# Tuning an antibody Fv against a Vibrio LytTR-type domain

The target is the HTH LytTR-type domain of VV1_0503, an uncharacterized response regulatory protein from Vibrio vulnificus.

Target sequence: IPCIGHNRIVIMATESVECAYSDISGVHVRSASQTASTQLTLKVLEEKTSLVRCHRQYLISIKAISEIKLLENGLAEIITKTGFEVPVSRRYLKLLKEMLGL

Starting Fv: VH: EVQLVQSGAEVKKPGSSVKVSCKASGYTYDEDIFSWVRQAPGQGLEWMGEISYDTGLTYYAQKFQGRVTITADESTSTAYMELSSLRSEDTAVYYCARSNLAQNYFDYWGQGTLVTVSS VL: NFMLTQPHSVSESPGKTVTISCTRSSGSIGSDQLQWYQQRPGSAPTTVIYRGKERASGVPDRFSGSIDSSSNSASLTISGLKTEDEADYYCQSYDLYEEIRVFGGGTKLTVL

Computed backbone of the complex, before any changes:
């Protein structure tokens, strides 16, 4: 995954990535050691990697999931192995549970 | 600068359907979101639903689920909203609005399309 | 699902300050998901404040937004009121998990 770092382009290995997400400053790719910006869209990242969509703004690596925190009204939040919090929208919750064998 | 240009006013009978178009002038991105917001006479803004260009996925307010269909044609930069089984209560100005995946607020609005449902 | 409650109307004299409230019925009102829109009669809405307190381009600095977590509410404050500020004002928020948007009922501001 090509990423823009401080005065350089950083190539981030897809298997090191915990999640990718979009906010007002663009698309970000997070590993255990760093977060970097990319010009790739979440759509492209979803198509070209093993990352799984769990929210319209978030992709998650199944391997990076530490826990799924149950919220009110049957909603959920992912906690990654590094403690990063990732929302799971209702649209994706059933599919995510199935992928995890829950 | 983006401009959103909507189709013209329509008069419909109860029980029929209406399809309103919203064409973006200027450039659009795969991450764009096109939303539909209506306003009945003398009433407030009511979000109906939206479509994400990048995924083609739609999101609808529960009130309109089953009656509204939102589509997009990326090749013409046009979004559509179709509302079926029209009632007099559906008389309103229908706005399209644009946001993007990250910002979650509407930075551009169409001029509005008056749909009148009368017996 | 949640509701955003606004006063139906507020009024104040030119040069004075007015505050319009927006209270969220359930779940936390978060600044990142809270917007204010202005709508003049016969016109489409325009953005005034986004992410709770950020002014949209071209919006005078006499418009400000704030969040009060203890009352689960947001406020739009307009100082130095001008007659051109007479409009309807709507707050809007986003349900992160249902992925839907919610508008407040709107507030008619009259500048007397």
């Amino acid at each position: 995954i090509p990423c823009i770092g401080h005065n350089r382009i950083v190539i981030m290995a897809t298997e090191s990535v915990e999640c990718a997400y979009s906010d007002i400053s663009g698309v970000h790719v997070r590993s255990a050691s760093q977060t970097a910006s990319t010009q790739l869209t979440l759509k492209v990242l979803e198509e070209k990697t093993s990352l799984v969509r769990c929210h319209r703004q978030y992709l998650i690596s199944i391997k990076a999931i530490s826990e799924i925190k149950l919220l009110e009204n049957g909603l959920a939040e992912i906690i990654t192995k590094t403690g990063f919090e990732v929302p799971v929208s209702r649209r994706y919750l059933k599919l995510l549970k199935e992928m995890l064998g829950l | 600068e983006v401009q959103l240009v909507q189709s013209g006013a329509e008069v419909k009978k109860p029980g029929s359907s209406v399809k309103v178009s919203c064409k973006a002038s200027g450039y659009t991105y795969d991450e764009d979101i096109f939303s539909w917001v209506r306003q009945a006479p003398g009433q407030g803004l009511e979000w109906m639903g939206e479509i994400s260009y990048d995924t083609g996925l739609t999101y609808y307010a529960q009130k309109f689920q089953g009656r509204v269909t939102i589509t997009a044609d990326e090749s013409t930069s046009t979004a559509y909203m179709e509302l079926s089984s029209l009632r007099s209560e559906d008389t309103a100005v229908y706005y399209c609005a644009r946001s993007n995946l990250a910002q979650n607020y509407f930075d551009y609005w169409g001029q509005g399309t008056l749909v009148t449902v009368s017996s | 699902n949640f509701m955003l409650t606004q006063p139906h109307s507020v009024s104040e004299s030119p040069g004075k300050t007015v505050t319009i409230s927006c209270t969220r019925s359930s779940g936390s009102i978060g600044s990142d998901q809270l917007q204010w829109y202005q709508q003049r009669p016969g016109s489409a809405p325009t953005t005034v404040i986004y992410r709770g307190k950020e002014r949209a381009s071209g919006v005078p600095d006499r418009f400000s937004g704030s969040i009060d977590s203890s009352s689960n509410s947001a406020s739009l404050t307009i100082s130095g009121l001008k007659t051109e500020d007479e409009a309807d004002y709507y707050c809007q928020s986003y349900d992160l998990y249902e992925e839907i948007r919610v508008f407040g009922g709107g507030t008619k501001l009259t500048v007397l």

Numbering is sequential along each chain rather than by an antibody scheme. Binder residues carry VH or VL, and residues without a chain label belong to the target.

The site includes the H55, R56 and Q57 stretch, loop residues around I24, helical K43, R90 and R91, and a nonpolar patch of L71, L75 and P87. In the starting design, VH E50 and VL E98 form salt bridges with R56 and R90 respectively, and VL Y97 covers the nonpolar patch. All structures and outcomes here come from a model's predictions, not from measurements. Each variant is compared with its parent, the best design so far.

## 1. VH I33V/T55I/L101I

Predicted binding strength for VH I33V/T55I/L101I seems level with the parent's. In CDR-H1, the shorter VH V33 loses a faint contact with R56, while VH I55 in CDR-H2 rests on R53 and R56, where threonine only grazed R53. In CDR-H3, VH I101 trades packing against R56 and Q57 for S22 but keeps the backbone hydrogen bond to Q57. Gains and losses may cancel, and the parent stays.

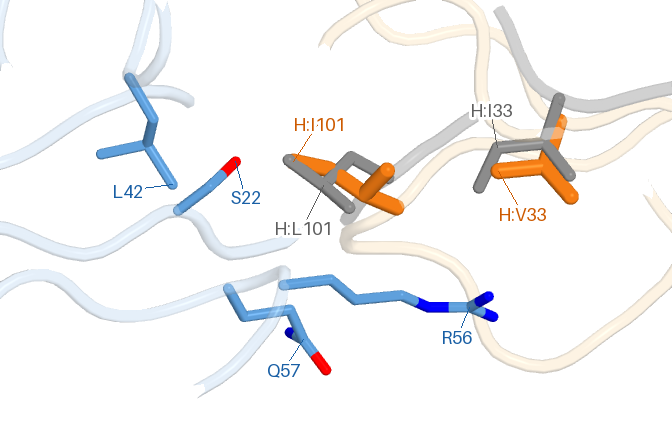
VH L101I and VH I33V near S22, L42, R56 and Q57, with old side chains gray, new ones orange and target residues blue. These views use one predicted model apiece and draw its polar contacts as dashes; the description keeps to bonds found in a majority of the models.

## 2. VL A56P

The prediction for VL A56P is a neutral change. Neither alanine nor proline at this CDR-L2 position holds a contact with the target. Proline restricts the backbone, but that appears to matter little here, and it is not kept.

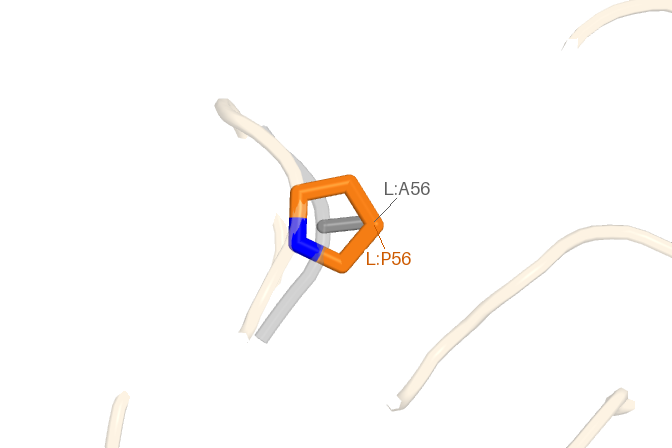
VL A56P, with no target residue close enough to be drawn.

## 3. VH L101I

Per the model, VH L101I alone probably leaves recognition of the target intact. Leucine lies against R56 and Q57 and makes a backbone hydrogen bond to Q57, whereas isoleucine retains only the R56 contact. New packing of VH A102 on S22 and VL Y50 on I24 may compensate. Leucine stays.

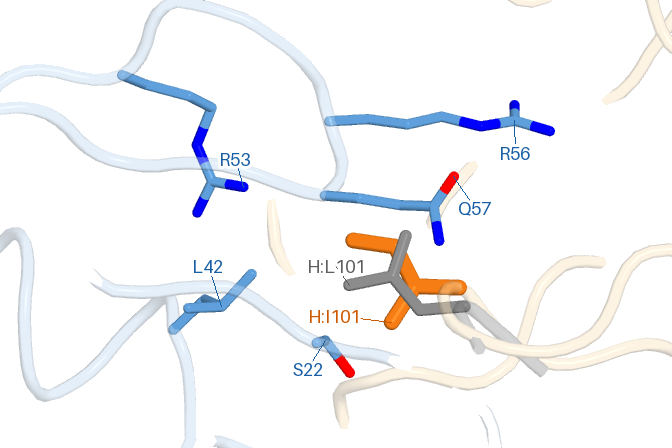
VH L101I beside S22, L42, R53, R56 and Q57.

## 4. VH A102R

Given VH A102R, the model expects improved binding. Alanine at this CDR-H3 position hardly reaches D23 and I24. Arginine lies along D23 and G26, and its backbone hydrogen-bonds to the backbone of I24. The longer side chain plausibly helps seat the two loops together. Its positive charge may also suit the acidic D23, although no salt bridge appears. This variant becomes the parent.

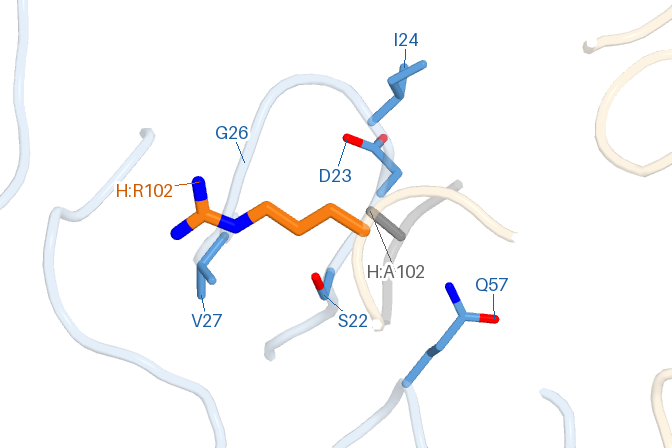
VH A102R with S22, D23, I24, G26, V27 and Q57.

## 5. VL Y94T

The modelled interface after VL Y94T is plausibly as stable as before. This CDR-L3 tyrosine only brushes H55, R56 and Q57, and the smaller threonine has no lasting contact. Hydrogen bonds from VH R102 to I24 and from VL Y97 to E77 also disappear, and the contacts do not explain why that costs so little. The parent is retained.

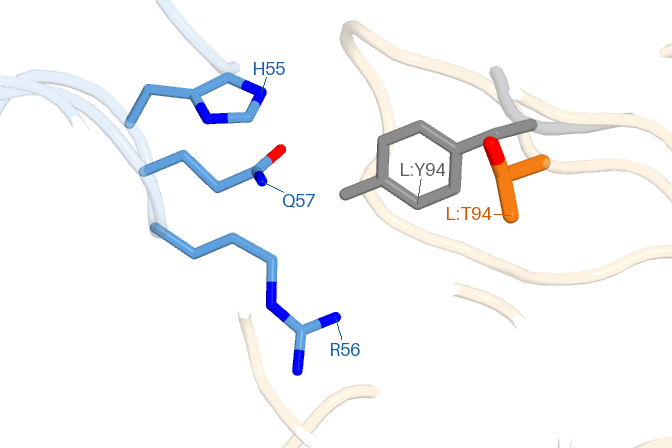
VL Y94T near H55, R56 and Q57.

## 6. VH L101I

With VH R102 now next door, computed binding strength for VH L101I seems level with the parent's. Isoleucine reproduces leucine's packing on R56 and Q57 and its backbone hydrogen bond to Q57, while VH R102 adds contact with I24. The two isomers appear to do the same job, and leucine remains.

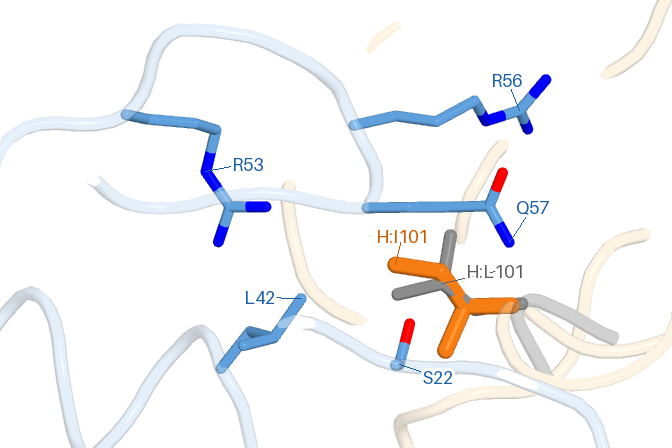
VH L101I among S22, L42, R53, R56 and Q57.

## 7. VL R51I

For VL R51I, the prediction is a slight improvement. Both residues at this CDR-L2 position sit against I24, and a nonpolar isoleucine may be a better partner for it than a charged arginine. The contacts themselves show no gain: VH S52 loses a hydrogen bond to R56, and VH Q103 loses its packing on I24. VL R51I joins VH A102R in the parent.

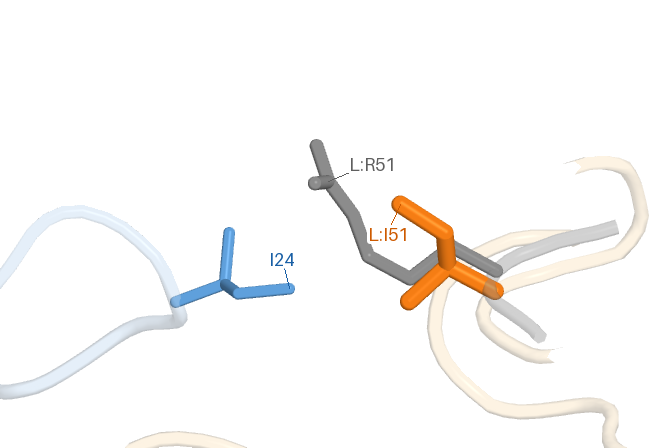
VL R51I next to I24.

## 8. VH E31L/L101N/Q103I

According to the model, VH E31L/L101N/Q103I probably leaves recognition unchanged. In CDR-H1, VH L31 only skims T41, against which glutamate packed. The polar VH N101 gives up packing on S22, R56 and Q57 but keeps the backbone hydrogen bond to Q57. VH I103 settles more firmly on I24 than glutamine did, and VH S52 and VL Y94 gain hydrogen bonds to R56. These shifts may offset one another, and none of the substitutions is kept.

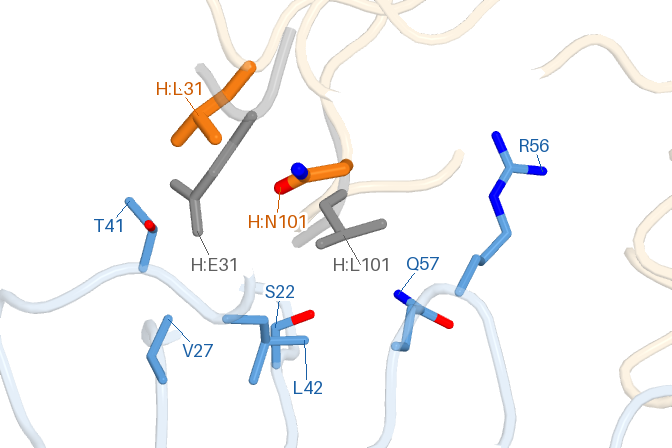
VH L101N and VH E31L with S22, T41, R56 and Q57 among the surrounding residues.

## 9. VH T55I/L101I with VL I51R

Given VH T55I/L101I with VL I51R, the model expects diminished binding. VH I55 makes only glancing contacts, much like threonine. VH I101 keeps R56 and the backbone hydrogen bond but loses packing on S22 and Q57, and VH E31 comes away from T41. VL R51 still meets I24.

Undoing the slightly favorable VL R51I may contribute, as may the thinner packing, but the decline cannot be assigned to one substitution. The parent stands.

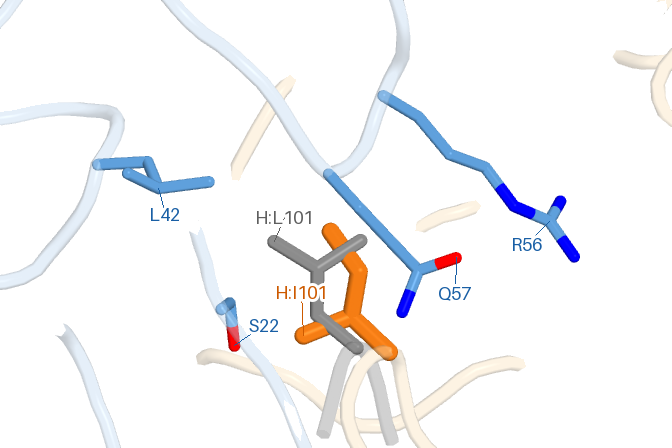
VH L101I with S22, L42, R56 and Q57.

## 10. VH L101I

After VH L101I alone on the current parent, the predicted interface is plausibly just as stable. Isoleucine loses S22 but preserves the contacts with R56 and Q57, and VH S52 gains a hydrogen bond to R56. This substitution by itself therefore does not reproduce the decline in variant 9. Leucine is again retained.

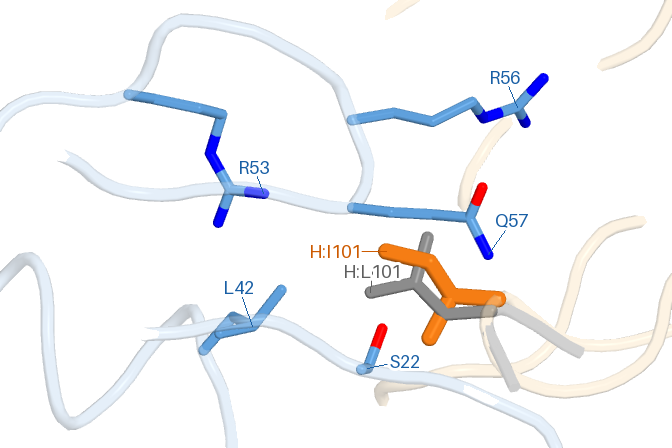
VH L101I near S22, L42, R53, R56 and Q57.

## 11. VH I33V/G56D with VL Y94F

Predicted binding strength for VH I33V/G56D with VL Y94F seems about equal to the parent's. VH V33 loses a marginal contact with R56, and VH D56 in CDR-H2 stays clear of the target, as glycine did. VL F94, lacking tyrosine's hydroxyl, packs against R56 instead of grazing it. However, VH Y59 loses its packing on R56 and VL E99 its packing on H55, which may cancel any benefit. The parent is unchanged.

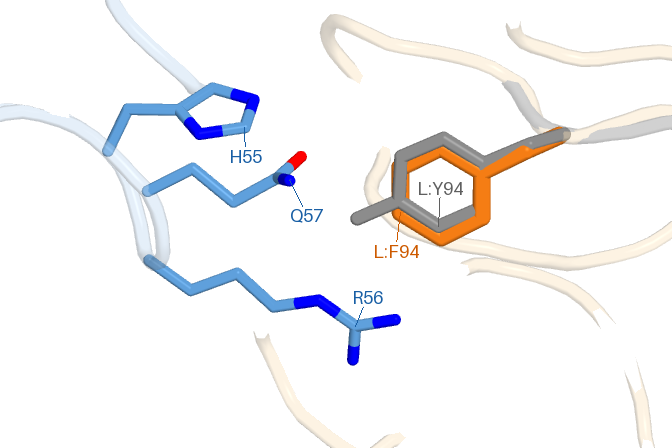
VL Y94F beside H55, R56 and Q57.

## 12. VH N104T

The computed verdict on VH N104T is neutral. Asparagine and threonine at this CDR-H3 position both make only slight contact with Q57, so there is probably little to lose. Elsewhere, VH Q103 replaces VL I51 against I24, and VH S52 gains a hydrogen bond to R56. The substitution is not carried forward.

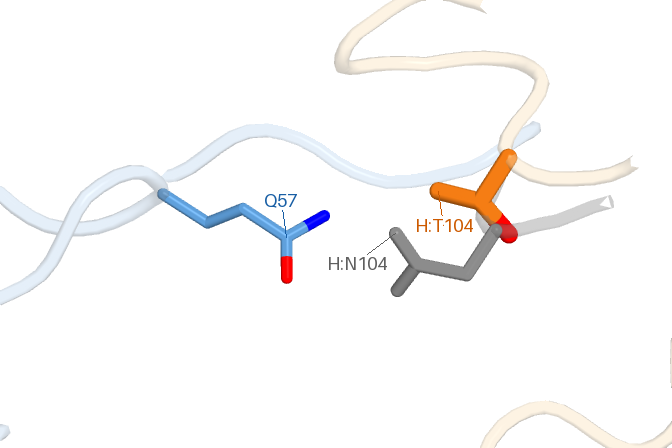
VH N104T near Q57.

## 13. VH D54E

Per the model, VH D54E probably neither helps nor harms recognition. This CDR-H2 aspartate lies against K43 and makes a backbone hydrogen bond to it. Glutamate, one methylene longer, keeps both and adds hydrogen bonds to T41 and the K43 backbone. Exposed hydrogen bonds often gain little over bonds to water, and the lost packing of VH L57 on R91 may offset them too. Aspartate stays.

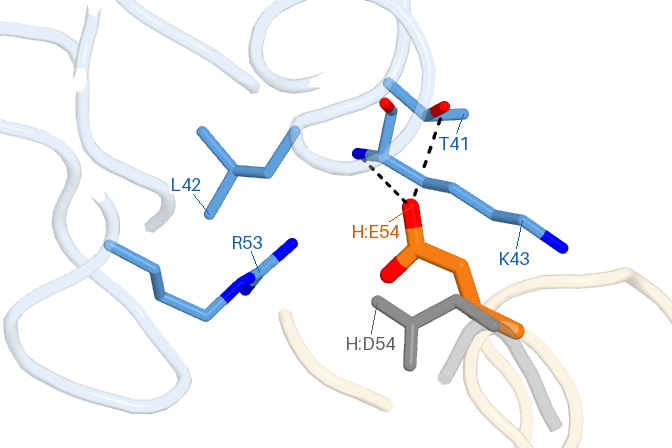
VH D54E with T41, L42, K43 and R53.

## 14. VL Y94D

With VL Y94D, binding is expected to be unaltered. An acid near R56 could in principle form a salt bridge, but aspartate makes no stable contact and loses tyrosine's light touch on H55, R56 and Q57. It may simply be too short. VL R101 no longer sits near the like-charged R56, while VH L57 loses its packing on R91. The parent carries on.

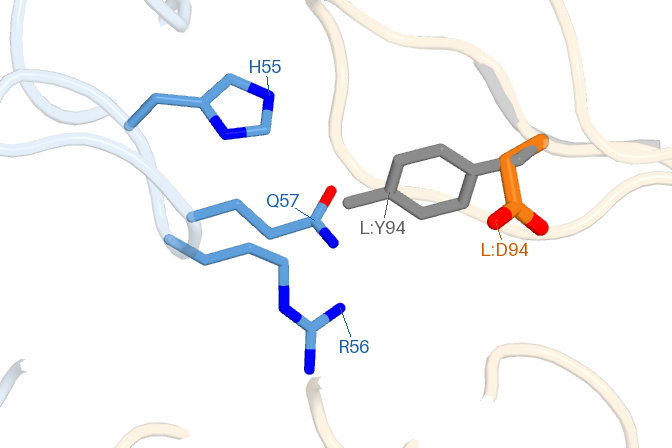
VL Y94D near H55, R56 and Q57.

## 15. VH E50Q

The predicted interface after VH E50Q is plausibly far less stable. In the parent, this CDR-H2 glutamate forms a salt bridge with R56. With glutamine, the model cannot place the antibody reliably, so no new contacts can be described. Glutamine has nearly the same size and shape but no charge, which suggests that charge pairing with R56 anchors the complex. VH E50 is retained.

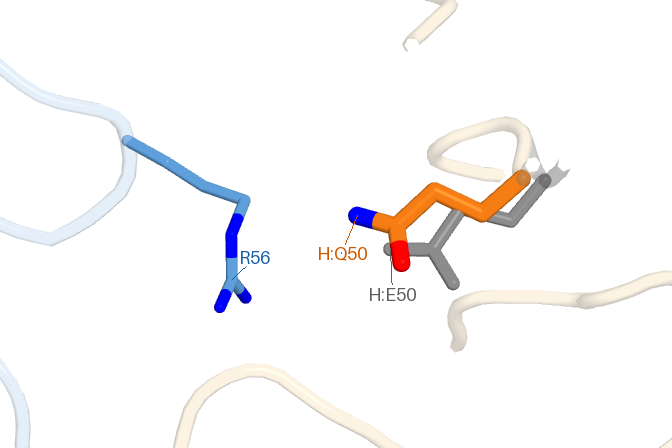
VH E50Q beside R56.

## 16. VH S52I/L57A with VL Y94F

Predicted binding strength for VH S52I/L57A with VL Y94F seems slightly higher than the parent's. VH I52 in CDR-H2 and VL F94 both press against R56, which serine and tyrosine only brushed. The small VH A57 gives up most of leucine's contact with R91.

Nonpolar groups around R56 may fit its long side chain and shelter its salt bridge from water. No single substitution can take the credit, and VL F94 makes the same contact in the neutral variant 11. All three pass into the new parent.

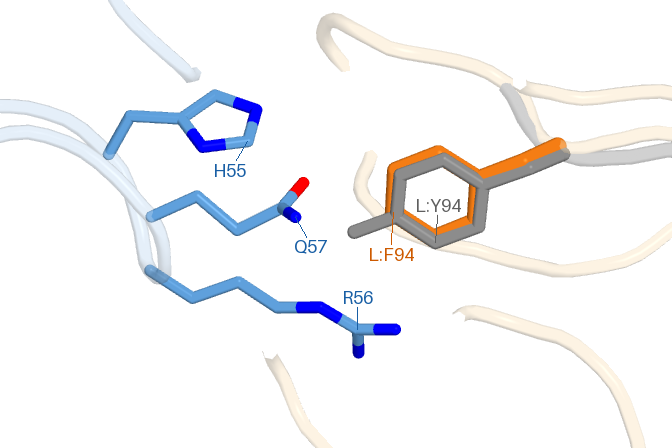
VL Y94F with H55, R56 and Q57.

## 17. VH N104Q

VH N104Q comes out as a neutral change in the prediction. In this parent, VH N104 hydrogen-bonds to R56, and glutamine does likewise, presumably because it offers the same amide on a longer arm. VH R102 gains packing on D23 without evident benefit. Asparagine stays.

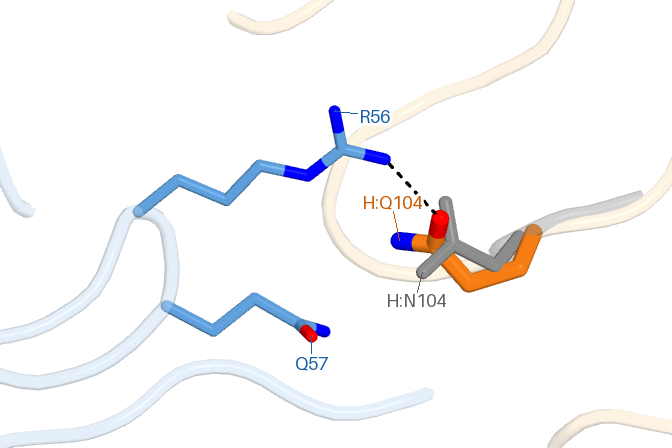
VH N104Q near R56 and Q57.

## The resulting design

The best design is variant 16, which carries VH S52I/L57A/A102R and VL R51I/Y94F. Its predicted binding is far better than that of the starting design, and its interface is modelled with confidence.

Final Fv: VH: EVQLVQSGAEVKKPGSSVKVSCKASGYTYDEDIFSWVRQAPGQGLEWMGEIIYDTGATYYAQKFQGRVTITADESTSTAYMELSSLRSEDTAVYYCARSNLRQNYFDYWGQGTLVTVSS VL: NFMLTQPHSVSESPGKTVTISCTRSSGSIGSDQLQWYQQRPGSAPTTVIYIGKERASGVPDRFSGSIDSSSNSASLTISGLKTEDEADYYCQSFDLYEEIRVFGGGTKLTVL

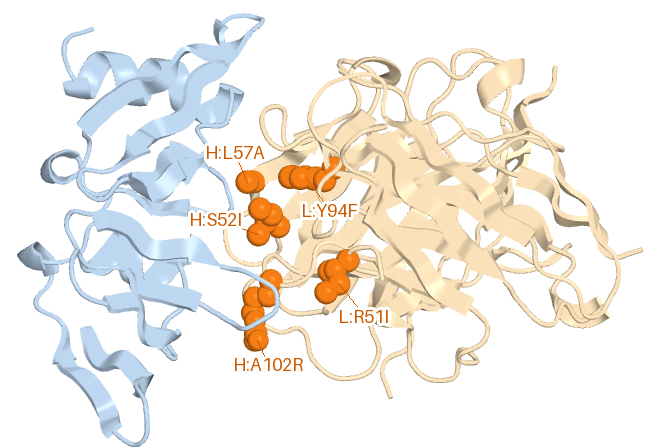
The whole final complex, with the target pale blue, the binder pale orange and side chains that differ from the start as orange spheres.

## What this target wants from a binder

The predictions favor a binder organized around R56. The clearest preference is for a negative charge at VH E50, where a neutral amide brings a large predicted loss. In the best design, VH I52, VH Y59, VH L101 and VL F94 surround the same arginine with aliphatic and aromatic surface, and VH N104 adds a hydrogen bond.

At the loop from D23 to G26, the model prefers the long VH R102 to alanine, and it slightly prefers the nonpolar VL I51 to arginine near I24. CDR-L3 supplies much of the remaining interface: VL L96 and VL Y97 cover the region around P87, VL E98 pairs with R90, and VL E99 hydrogen-bonds to S89 and the R56 backbone. These positions are never varied, so their importance is inferred from contacts alone.

The predictions are tolerant of leucine or isoleucine at VH 101, either acid at VH 54, and several side chains at VH 104 and VL 94. They argue against neutralizing VH E50, against combining VH T55I/L101I with arginine at VL 51, and against assuming that extra hydrogen bonds alone make a better design.